A VH/VL pair against a YgiT-type zinc finger domain

Target, a YgiT-type zinc finger domain-containing protein from an unclassified member of Candidatus Altiarchaeales: MKEKEKCQFCGGILDHKKTNVDLRVNNEFIIFEDVPAKVCGQCGEKYFSAEVYTIIEERVKKKEDVKKVINVPVMCFPVSV
Binder, the starting antibody Fv, VH then VL: VH: EVQLVESGGGLVQPGGSLRLSCAASGFSLFLHQMHWVRQAPGKGLEWVAYILLSKGSISYADSVKGRFTISADTSKNTAYLQMNSLRAEDTAVYYCARLLFLDGKLEVYWGQGTLVTVSS VL: DIQMTQSPSSLSASVGDRVTITCRASQSIGYALAWYQQKPGKAPKLLIYSADTLDSGVPSRFSGSRSGTDFTLTISSLQPEDFATYYCQQWDRYTGRWTFGQGTKVEIK

Here is the predicted structure of the unmutated complex.
Amino acid sequence: MKEKEKCQFCGGILDHKKTNVDLRVNNEFIIFEDVPAKVCGQCGEKYFSAEVYTIIEERVKKKEDVKKVINVPVMCFPVSV
Amino acid sequence: EVQLVESGGGLVQPGGSLRLSCAASGFSLFLHQMHWVRQAPGKGLEWVAYILLSKGSISYADSVKGRFTISADTSKNTAYLQMNSLRAEDTAVYYCARLLFLDGKLEVYWGQGTLVTVSS
Amino acid sequence: DIQMTQSPSSLSASVGDRVTITCRASQSIGYALAWYQQKPGKAPKLLIYSADTLDSGVPSRFSGSRSGTDFTLTISSLQPEDFATYYCQQWDRYTGRWTFGQGTKVEIK
């Protein structure tokens, strides 16, 4: 019998997936693609390993291995709505 | 090793201001939530605020909203709690705390606390 | 706004007793509940997380359980070092807010 990890919020089953991680860094928007995560199939909560967090911290600090740069529009919201 | 060290507590008169600091080591404040929790003498724990810089997220308890401001400086790896318009009911030991699930385990760290006394 | 109602507020017990402390959430919080032990002058110490998972290094006499919105901390055989105040805590995944129960003081009978 296989023991399955459960989501600490909803008790749902965690699936091993790759997901994007979006960060805001001093007026920059940084996207990590294909980040290994455990994701709850019921509520969508994402869990990352200590190793993953360490890699993210180091890459953001050193600006290493930039895959590509994209333009992101920043839109104004109407004043009167 | 993860450590949180609060500082900046002291005696202040009602209506005064005080800034608390929480110096973090062993992890980056940028990627992880940092919380302030307070405990009045002889009373229970009360959540105050949190910050998560990498998502631009900040939230406050209703009891302090408008009077307290949480912020952080990644270059110093330090979070701050600016407390304005202090009242007697703000008297408490203030803790900074971090809660994070890593590798299927909950990691919880508390500082030792800093005492704020609001009294004439 | 999620409220946590913890009971009892205090209890007296002898070494060796079985102790039960409860928290009730005002709405569903799933498994997002932790139990802490706090001794005077110290920061809280984690005992149980995700309702029923024992933290590393915590003695096996501590256990947690969940039934709907009712959560229980049990100490199967109270030891001298267990006289302390206990708190439940929930965290709200949507808002990032935390809520604590009011605490249970466990005293020597």

Residues are numbered straight along each chain as shown, so the numbers don't follow an antibody numbering scheme. All the structures here, and all the verdicts on them, are computed; nothing has been measured, and whether any of these designs really binds is unknown.

Where does the starting design sit? In the model, VH takes the larger share of the surface. In its first loop, Phe30 and Leu31 lie against a greasy patch of the target that includes Leu23, Val25, Ile56 and Val60. In its second loop, Ser54 and Lys55 hydrogen-bond to the target strand at Asp22 and Arg24. Its third loop reaches the middle of the site: Phe101 packs against the target's Gln8 and Tyr47, while Leu102 and Asp103 lie near Ser49. VL covers the neighbouring edge, where Tyr31 meets the target's Gln8 to Gly11 and Arg93 forms a salt bridge with Glu45.

Each trial makes one swap in the reference, which is the best-scoring design so far. A swap that scores above the reference is kept, and the result becomes the new reference.

Trial 1. The first swap is VH Glu107 to Asp, in the third heavy loop. Glu107 has no steady contact with the target, and Asp keeps the negative charge on a side chain one carbon shorter. Can a residue that touches nothing matter?
Result: the swap scores above the reference and is carried forward. Asp107 has no steady contact either, but its neighbours shift. VH Phe101 now also packs on the target's Phe9, the backbone of Leu102 hydrogen-bonds to Gln8, and Asp103 lies against Lys38, while VH His32 loses Tyr53. Any benefit is probably indirect, through the loop, and the contacts don't show how.

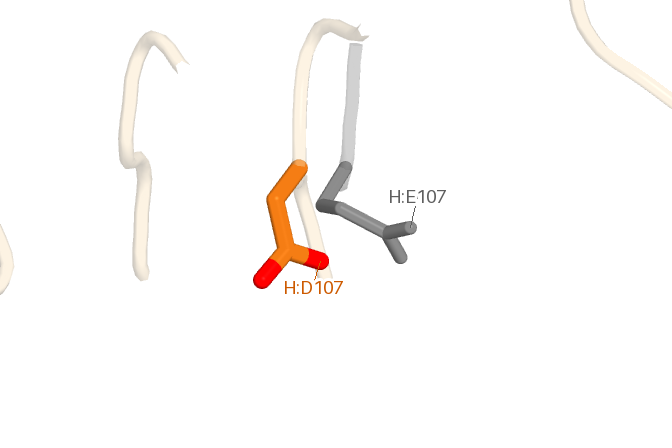
VH Glu107 to Asp, with the old side chain in gray and the new one in orange; no target residue, which would be blue, is close enough to be drawn. Here and below, any dashes link polar atoms that lie close in one sampled model; the discussion ignores those that don't recur across predictions.

Trial 2. The next swap is VL Tyr31 to Asp, in the first light loop. Tyr31 packs on the target's Lys6, Cys10 and Gly11, and its backbone pairs with that of Phe9. What happens when a broad aromatic ring gives way to a small, charged side chain?
Result: the swap scores far below the reference, which stays. The model can't place this variant with any confidence, so there are no new contacts to read. A likely reason is that Asp is too small and too polar to replace the packing of the ring.

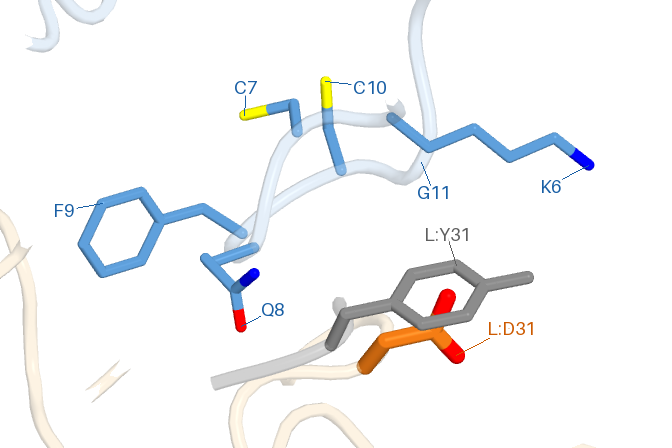
VL Tyr31 to Asp, beside target residues Lys6, Cys7, Gln8, Phe9, Cys10 and Gly11.

Trial 3. In the same light loop, the swap is VL Ile29 to Val, which removes one carbon from a greasy side chain. Ile29 only grazes the target's Phe9. Is that missing carbon noticed?
Result: the variant scores level with the reference, which stays. Val29 grazes Phe9 just as Ile29 did. The change is small and the contact slight, so a flat outcome is no surprise.

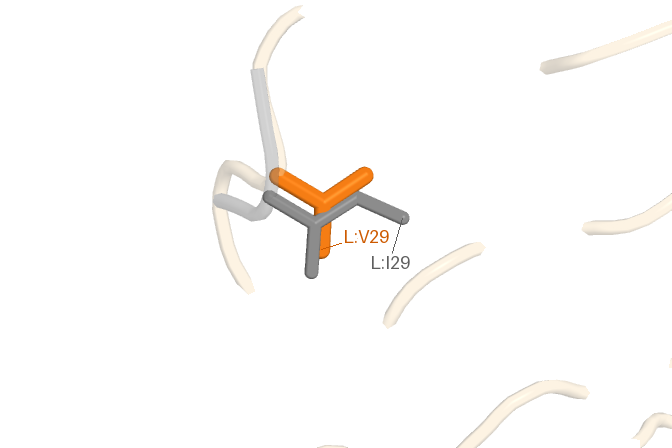
VL Ile29 to Val, with no target residue close enough to be drawn.

Trial 4. Back in the third heavy loop, the swap is VH Phe101 to Tyr. Phe101 packs on the target's Gln8, Phe9 and Tyr47. Tyr keeps the ring and adds a hydroxyl group. Does the extra polar group help or hurt?
Result: the swap scores far below the reference, which stays. Tyr101 still packs on Gln8 and Tyr47 but loses Phe9. Around it, VH Leu102 gives up its backbone hydrogen bond to Gln8 and its packing on Tyr53, and Asp103 leaves Lys38. VL Ala32 gains a backbone pairing with Gln8. Perhaps the polar hydroxyl is poorly accommodated in this packed spot.

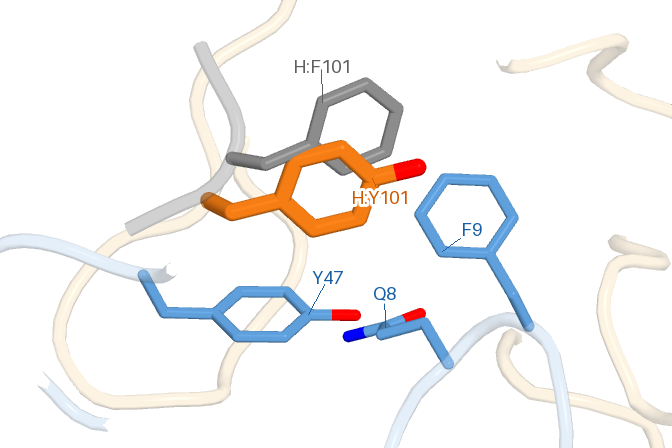
VH Phe101 to Tyr, beside target residues Gln8, Phe9 and Tyr47.

Trial 5. In the second heavy loop, the swap is VH Ser54 to Trp. Ser54 meets the target through its backbone, which pairs with that of Arg24. Could a large aromatic side chain find something more to hold?
Result: the swap scores below the reference, which stays. Trp54 does find new packing, on the target's Val21 and Leu23, and it keeps the pairing with Arg24. Other contacts move both ways. VH Ser28 gains a hydrogen bond to Glu57, Asp103 packs on Ser49, and the backbone of Gly104 bonds to Gln8. But Lys55 loses its hydrogen bond to the backbone of Asp22, and Leu102 and Lys105 lose their backbone bonds to Gln8. The bulk of Trp may cost its neighbours more than it earns.

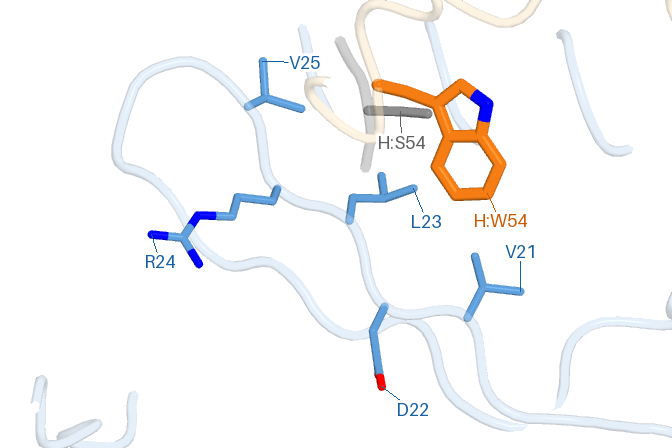
VH Ser54 to Trp, beside target residues Val21, Asp22, Leu23, Arg24 and Val25.

Trial 6. Now the swap is VH Gly104 to Leu, in the third heavy loop. Gly104 has no side chain, and it meets the target through a backbone hydrogen bond to Glu5. Is there room here for a greasy side chain, and a use for it?
Result: the swap scores above the reference and is carried forward. Leu104 packs on the target's Glu5, Leu14, Lys38 and Tyr47. VH Asp103 trades its packing and salt bridge with Lys38 for contacts with Ser49 and the backbone of Ala50. Leu102 loses its backbone bond to Gln8, while VL Ser50 gains a hydrogen bond to that residue. The likely gain is nonpolar surface where glycine offers none.

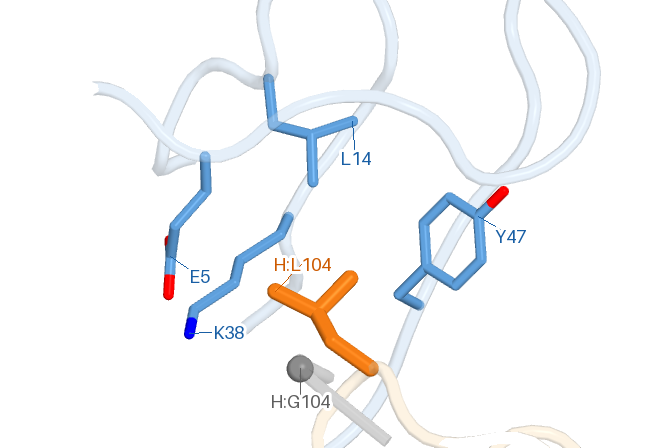
VH Gly104 to Leu, beside target residues Glu5, Leu14, Lys38 and Tyr47.

Trial 7. This swap is VL Tyr49 to Arg, in the light-chain framework beside the second loop. Tyr49 makes only a faint contact with the target's Gln8. Would a long, positively charged side chain do more from here?
Result: the swap scores below the reference, which stays. Arg49 has no steady contact with the target. Next to it, VL Ser50 loses both its packing on Gln8 and its hydrogen bond to the backbone of Gln8. The cost may come through that neighbour rather than from the faint contact itself.

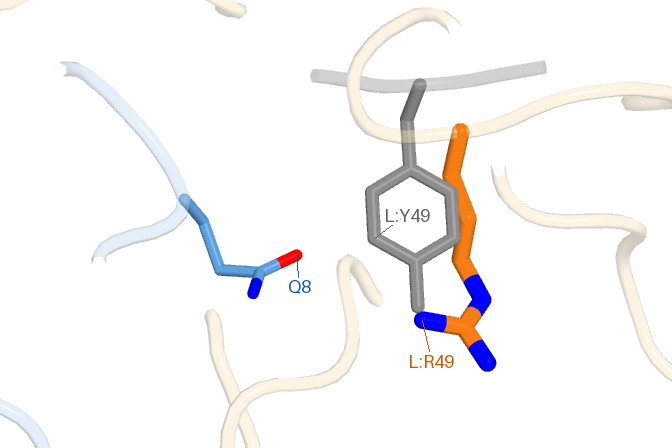
VL Tyr49 to Arg, beside target residue Gln8.

Trial 8. The swap is VH Asp103 to Lys, which reverses a charge in the third heavy loop. Asp103 pairs backbone to backbone with the target's Phe48, packs on Ser49, and hydrogen-bonds through its side chain to the backbone of Ala50. Does this spot care about the sign of the charge?
Result: the swap scores below the reference, which stays. Lys103 keeps the pairing with Phe48 but now lies against Lys38 and Tyr47. VH Leu104 loses Leu14, Lys38 and Tyr47. New backbone bonds from Leu102 and Lys105 to Gln8, and packing of VL Tyr31 on Lys6, don't make up for it. One plausible reason is repulsion between two positive side chains, the binder's Lys103 and the target's Lys38.

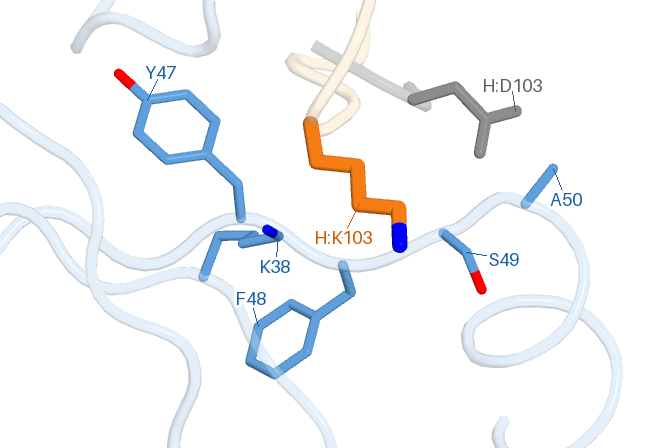
VH Asp103 to Lys, beside target residues Lys38, Tyr47, Phe48, Ser49 and Ala50.

Trial 9. In the first heavy loop, the swap is VH Ser28 to Arg. Ser28 lightly touches the target's Glu57. Can a positive charge make more of a negative neighbour?
Result: the variant scores level with the reference, which stays. Arg28 touches Glu57 as lightly as Ser28 did, and no salt bridge appears in the model. Opposite charges in the same area don't guarantee a pairing.

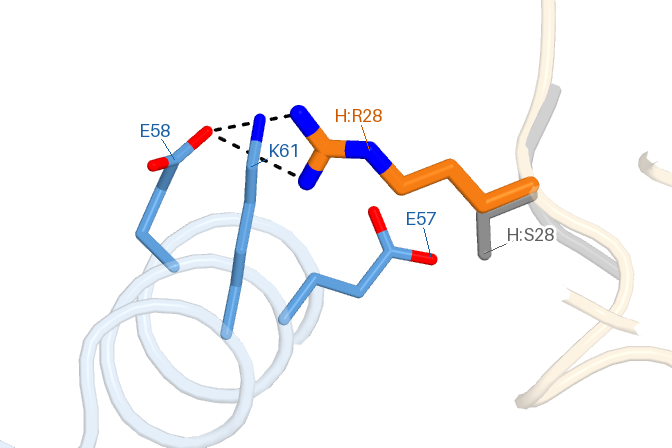
VH Ser28 to Arg, beside target residues Glu57, Glu58 and Lys61.

Trial 10. The swap is VH Phe101 to Trp, a larger aromatic in the third heavy loop. Phe101 packs on the target's Gln8, Phe9 and Tyr47. Is there space for a second ring?
Result: the swap scores above the reference and is carried forward. Trp101 keeps all three partners, and its backbone gains a hydrogen bond to Tyr53. VH Asp103 regains its salt bridge with Lys38 but gives up Ser49 and Ala50, while Leu104 adds Gln8 and drops Lys38. The larger aromatic surface probably suits this patch, though the shifts around it may contribute too.

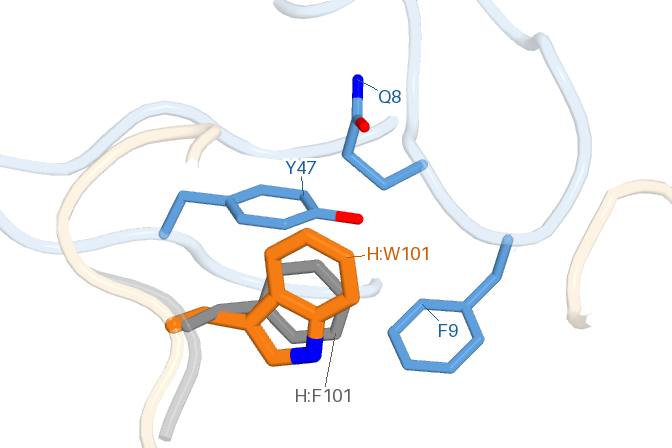
VH Phe101 to Trp, beside target residues Gln8, Phe9 and Tyr47.

Trial 11. The swap is VH Leu104 to Ile, which has the same atoms in a different branching. Leu104 packs on the target's Glu5, Gln8, Leu14 and Tyr47. Does the shape of the greasy side chain matter?
Result: the variant scores level with the reference, which stays. Ile104 keeps Glu5, Gln8 and Tyr47 but loses Leu14, and VL Arg93 gains packing on Cys43. The two side chains are alike in size and greasiness, which probably explains the tie.

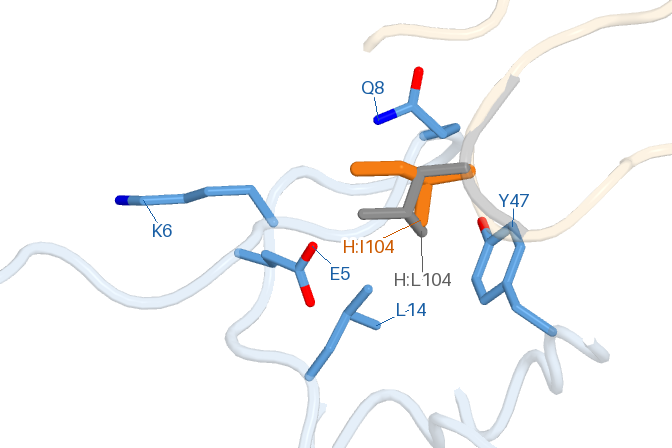
VH Leu104 to Ile, beside target residues Glu5, Lys6, Gln8, Leu14 and Tyr47.

Trial 12. The swap is VH Asp103 to Thr. Asp103 now packs on the target's Lys38, forms a salt bridge with it, and pairs by backbone with Phe48. It also sits near Glu5, which carries the same negative charge. Is the site better off without the charge?
Result: the swap scores far below the reference, which stays. Thr103 keeps its packing on Lys38 and its pairing with Phe48, but the salt bridge is gone. VH Trp101 loses its backbone bond to Tyr53, and Leu104 loses Gln8 and Leu14, while Leu102 gains a backbone bond to Gln8. The lost charge pairing with Lys38 likely outweighs any relief near Glu5.

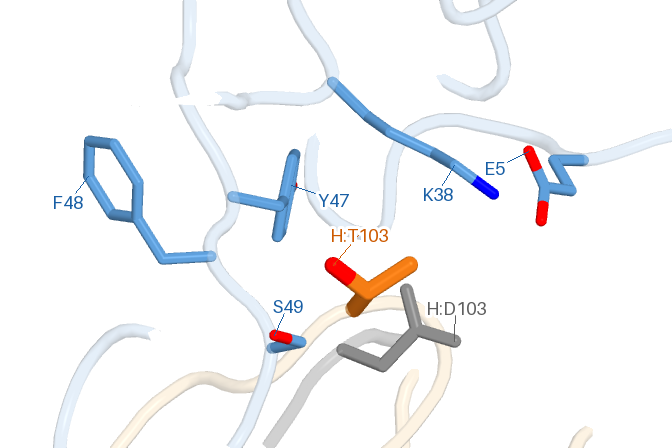
VH Asp103 to Thr, beside target residues Glu5, Lys38, Tyr47, Phe48 and Ser49.

Trial 13. In the third light loop, the swap is VL Arg93 to His. Arg93 packs on the target's Phe9 and Glu45, forms a salt bridge with Glu45, and hydrogen-bonds through its side chain to the backbone of Cys43. How much does that network count for?
Result: the variant scores level with the reference, which stays. His93 packs on Phe9 and Cys43, and the salt bridge and hydrogen bond are gone. The contacts alone don't explain why losing them costs so little.

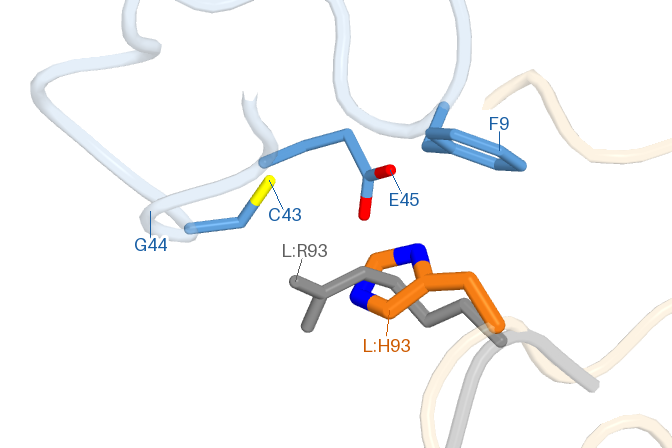
VL Arg93 to His, beside target residues Phe9, Cys43, Gly44 and Glu45.

Trial 14. The swap is VH Asp103 to Ser, which is small, polar and uncharged. The old residue's contacts are those of Trial 12: packing and a salt bridge with the target's Lys38, backbone pairing with Phe48, and Glu5 close by. Can a smaller polar side chain stand in?
Result: the swap scores far below the reference, which stays. Ser103 keeps only its packing on Lys38. VH Leu104 loses Gln8 and Leu14, and VL Ser50 loses its hydrogen bond to Gln8. Again the missing negative charge is a likely cause, and the lost pairing with Phe48 may add to it.

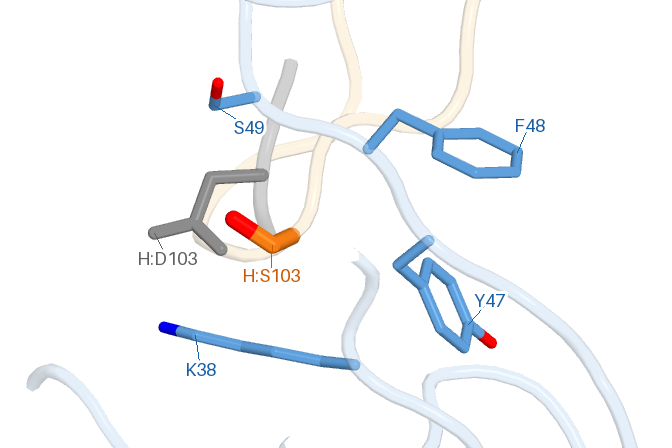
VH Asp103 to Ser, beside target residues Lys38, Tyr47, Phe48 and Ser49.

Trial 15. The swap is VH Leu104 to Trp. Leu104 packs on the target's Glu5, Gln8, Leu14 and Tyr47. If a greasy side chain fits here, does a much larger one fit as well?
Result: the swap scores far below the reference, which stays. Trp104 keeps Tyr47 but otherwise turns to Lys38, Phe48 and Ser49, leaving Glu5, Gln8 and Leu14. VH Asp103 loses its salt bridge with Lys38 and hydrogen-bonds to the backbone of Ala50 instead; VL Arg93 gains packing on Cys43. Trp is probably too big for the place Leu occupies.

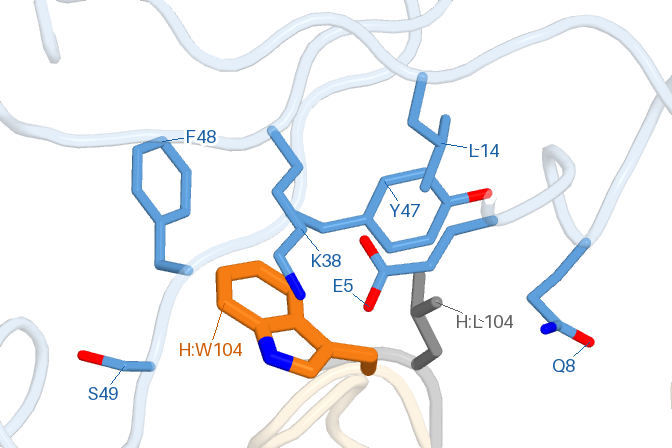
VH Leu104 to Trp, beside target residues Glu5, Gln8, Leu14, Lys38, Tyr47, Phe48 and Ser49.

Trial 16. The swap is VH Trp101 to Ser, which removes the aromatic group altogether. Trp101 packs on the target's Gln8, Phe9 and Tyr47, and its backbone hydrogen-bonds to Tyr53. Can a hydrogen bond replace a ring?
Result: the swap scores below the reference, which stays. Ser101 does hydrogen-bond to Gln8, and it still packs on Tyr47, but Phe9 and the bond to Tyr53 are lost. VH Leu104 and VL Ser50 each lose a contact with Gln8, while Asp103 gains Ser49 and VL Ala32 pairs with Phe9. The small side chain likely leaves too much aromatic packing unreplaced.

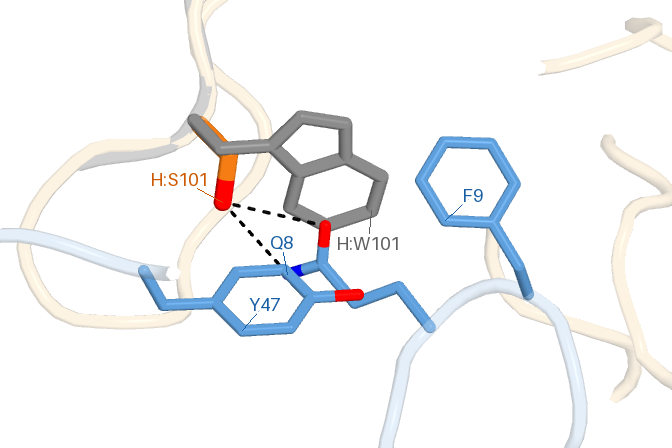
VH Trp101 to Ser, beside target residues Gln8, Phe9 and Tyr47.

Trial 17. The swap is VL Tyr31 to Leu, in the first light loop. Tyr31 packs on the target's Cys10 and Gly11 and pairs by backbone with Phe9. Does this position need a ring, or just a greasy side chain?
Result: the variant scores level with the reference, which stays. Leu31 keeps the pairing with Phe9 and packs on Phe9 and Cys10, though not on Gly11. Nonpolar bulk seems to be enough here, with or without a ring.

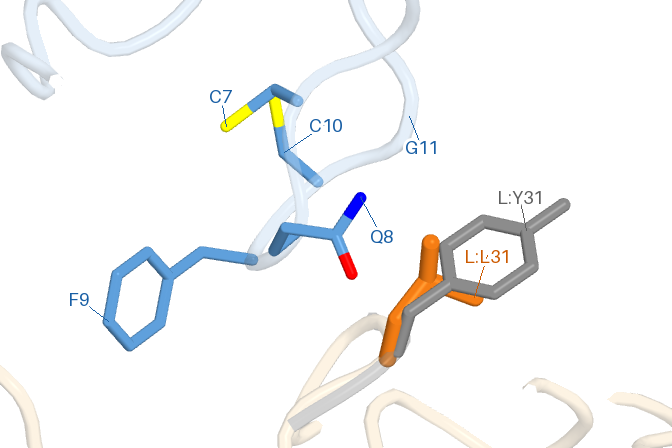
VL Tyr31 to Leu, beside target residues Cys7, Gln8, Phe9, Cys10 and Gly11.

The best design overall is the reference left by Trial 10. It carries three swaps, all in the third heavy loop: Glu107 to Asp, Gly104 to Leu and Phe101 to Trp. It scores far above the starting design, and confidence in its modelled interface is moderate.

Best design, VH then VL: VH: EVQLVESGGGLVQPGGSLRLSCAASGFSLFLHQMHWVRQAPGKGLEWVAYILLSKGSISYADSVKGRFTISADTSKNTAYLQMNSLRAEDTAVYYCARLLWLDLKLDVYWGQGTLVTVSS VL: DIQMTQSPSSLSASVGDRVTITCRASQSIGYALAWYQQKPGKAPKLLIYSADTLDSGVPSRFSGSRSGTDFTLTISSLQPEDFATYYCQQWDRYTGRWTFGQGTKVEIK

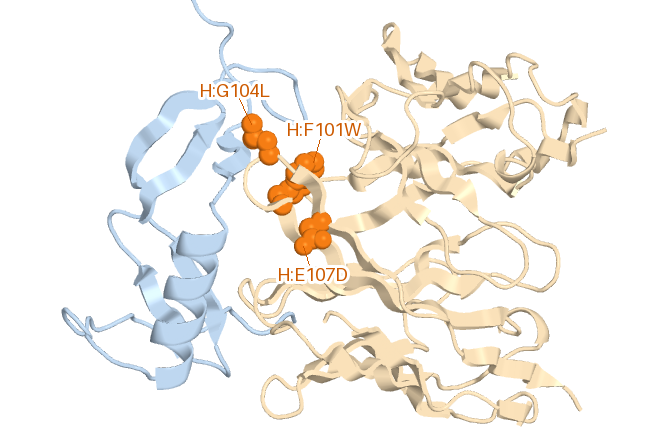
The whole final complex, with the target in pale blue, the binder in pale orange, and the side chains that differ from the start as orange spheres.

What does this target want from a binder? The predictions point first to the third heavy loop. At VH 101 they favor a large, nonpolar aromatic that packs on the target's Gln8, Phe9 and Tyr47: Trp scores above Phe, while Tyr and Ser both fall short. At VH 103 they favor Asp, whose negative charge can pair with Lys38; Lys, Thr and Ser all score below it. At VH 104 they favor a mid-sized greasy side chain, Leu or Ile, over both Gly and the oversized Trp. At VH 107, Asp scores above Glu, for reasons the contacts leave open.

Elsewhere the predicted needs are looser. VL 31 takes Tyr or Leu, but a small charged residue there is to be avoided. VH 54 is better left as Ser than filled with Trp, and VL 49 is better left as Tyr than changed to Arg. VL 93 accepts Arg or His, VL 29 accepts Ile or Val, and VH 28 accepts Ser or Arg, with little to choose between them. Other modelled contacts, such as those of VH Phe30, Leu31, Lys55 and Leu102 and of VL Trp91, were never swapped, so their importance remains untested even by prediction.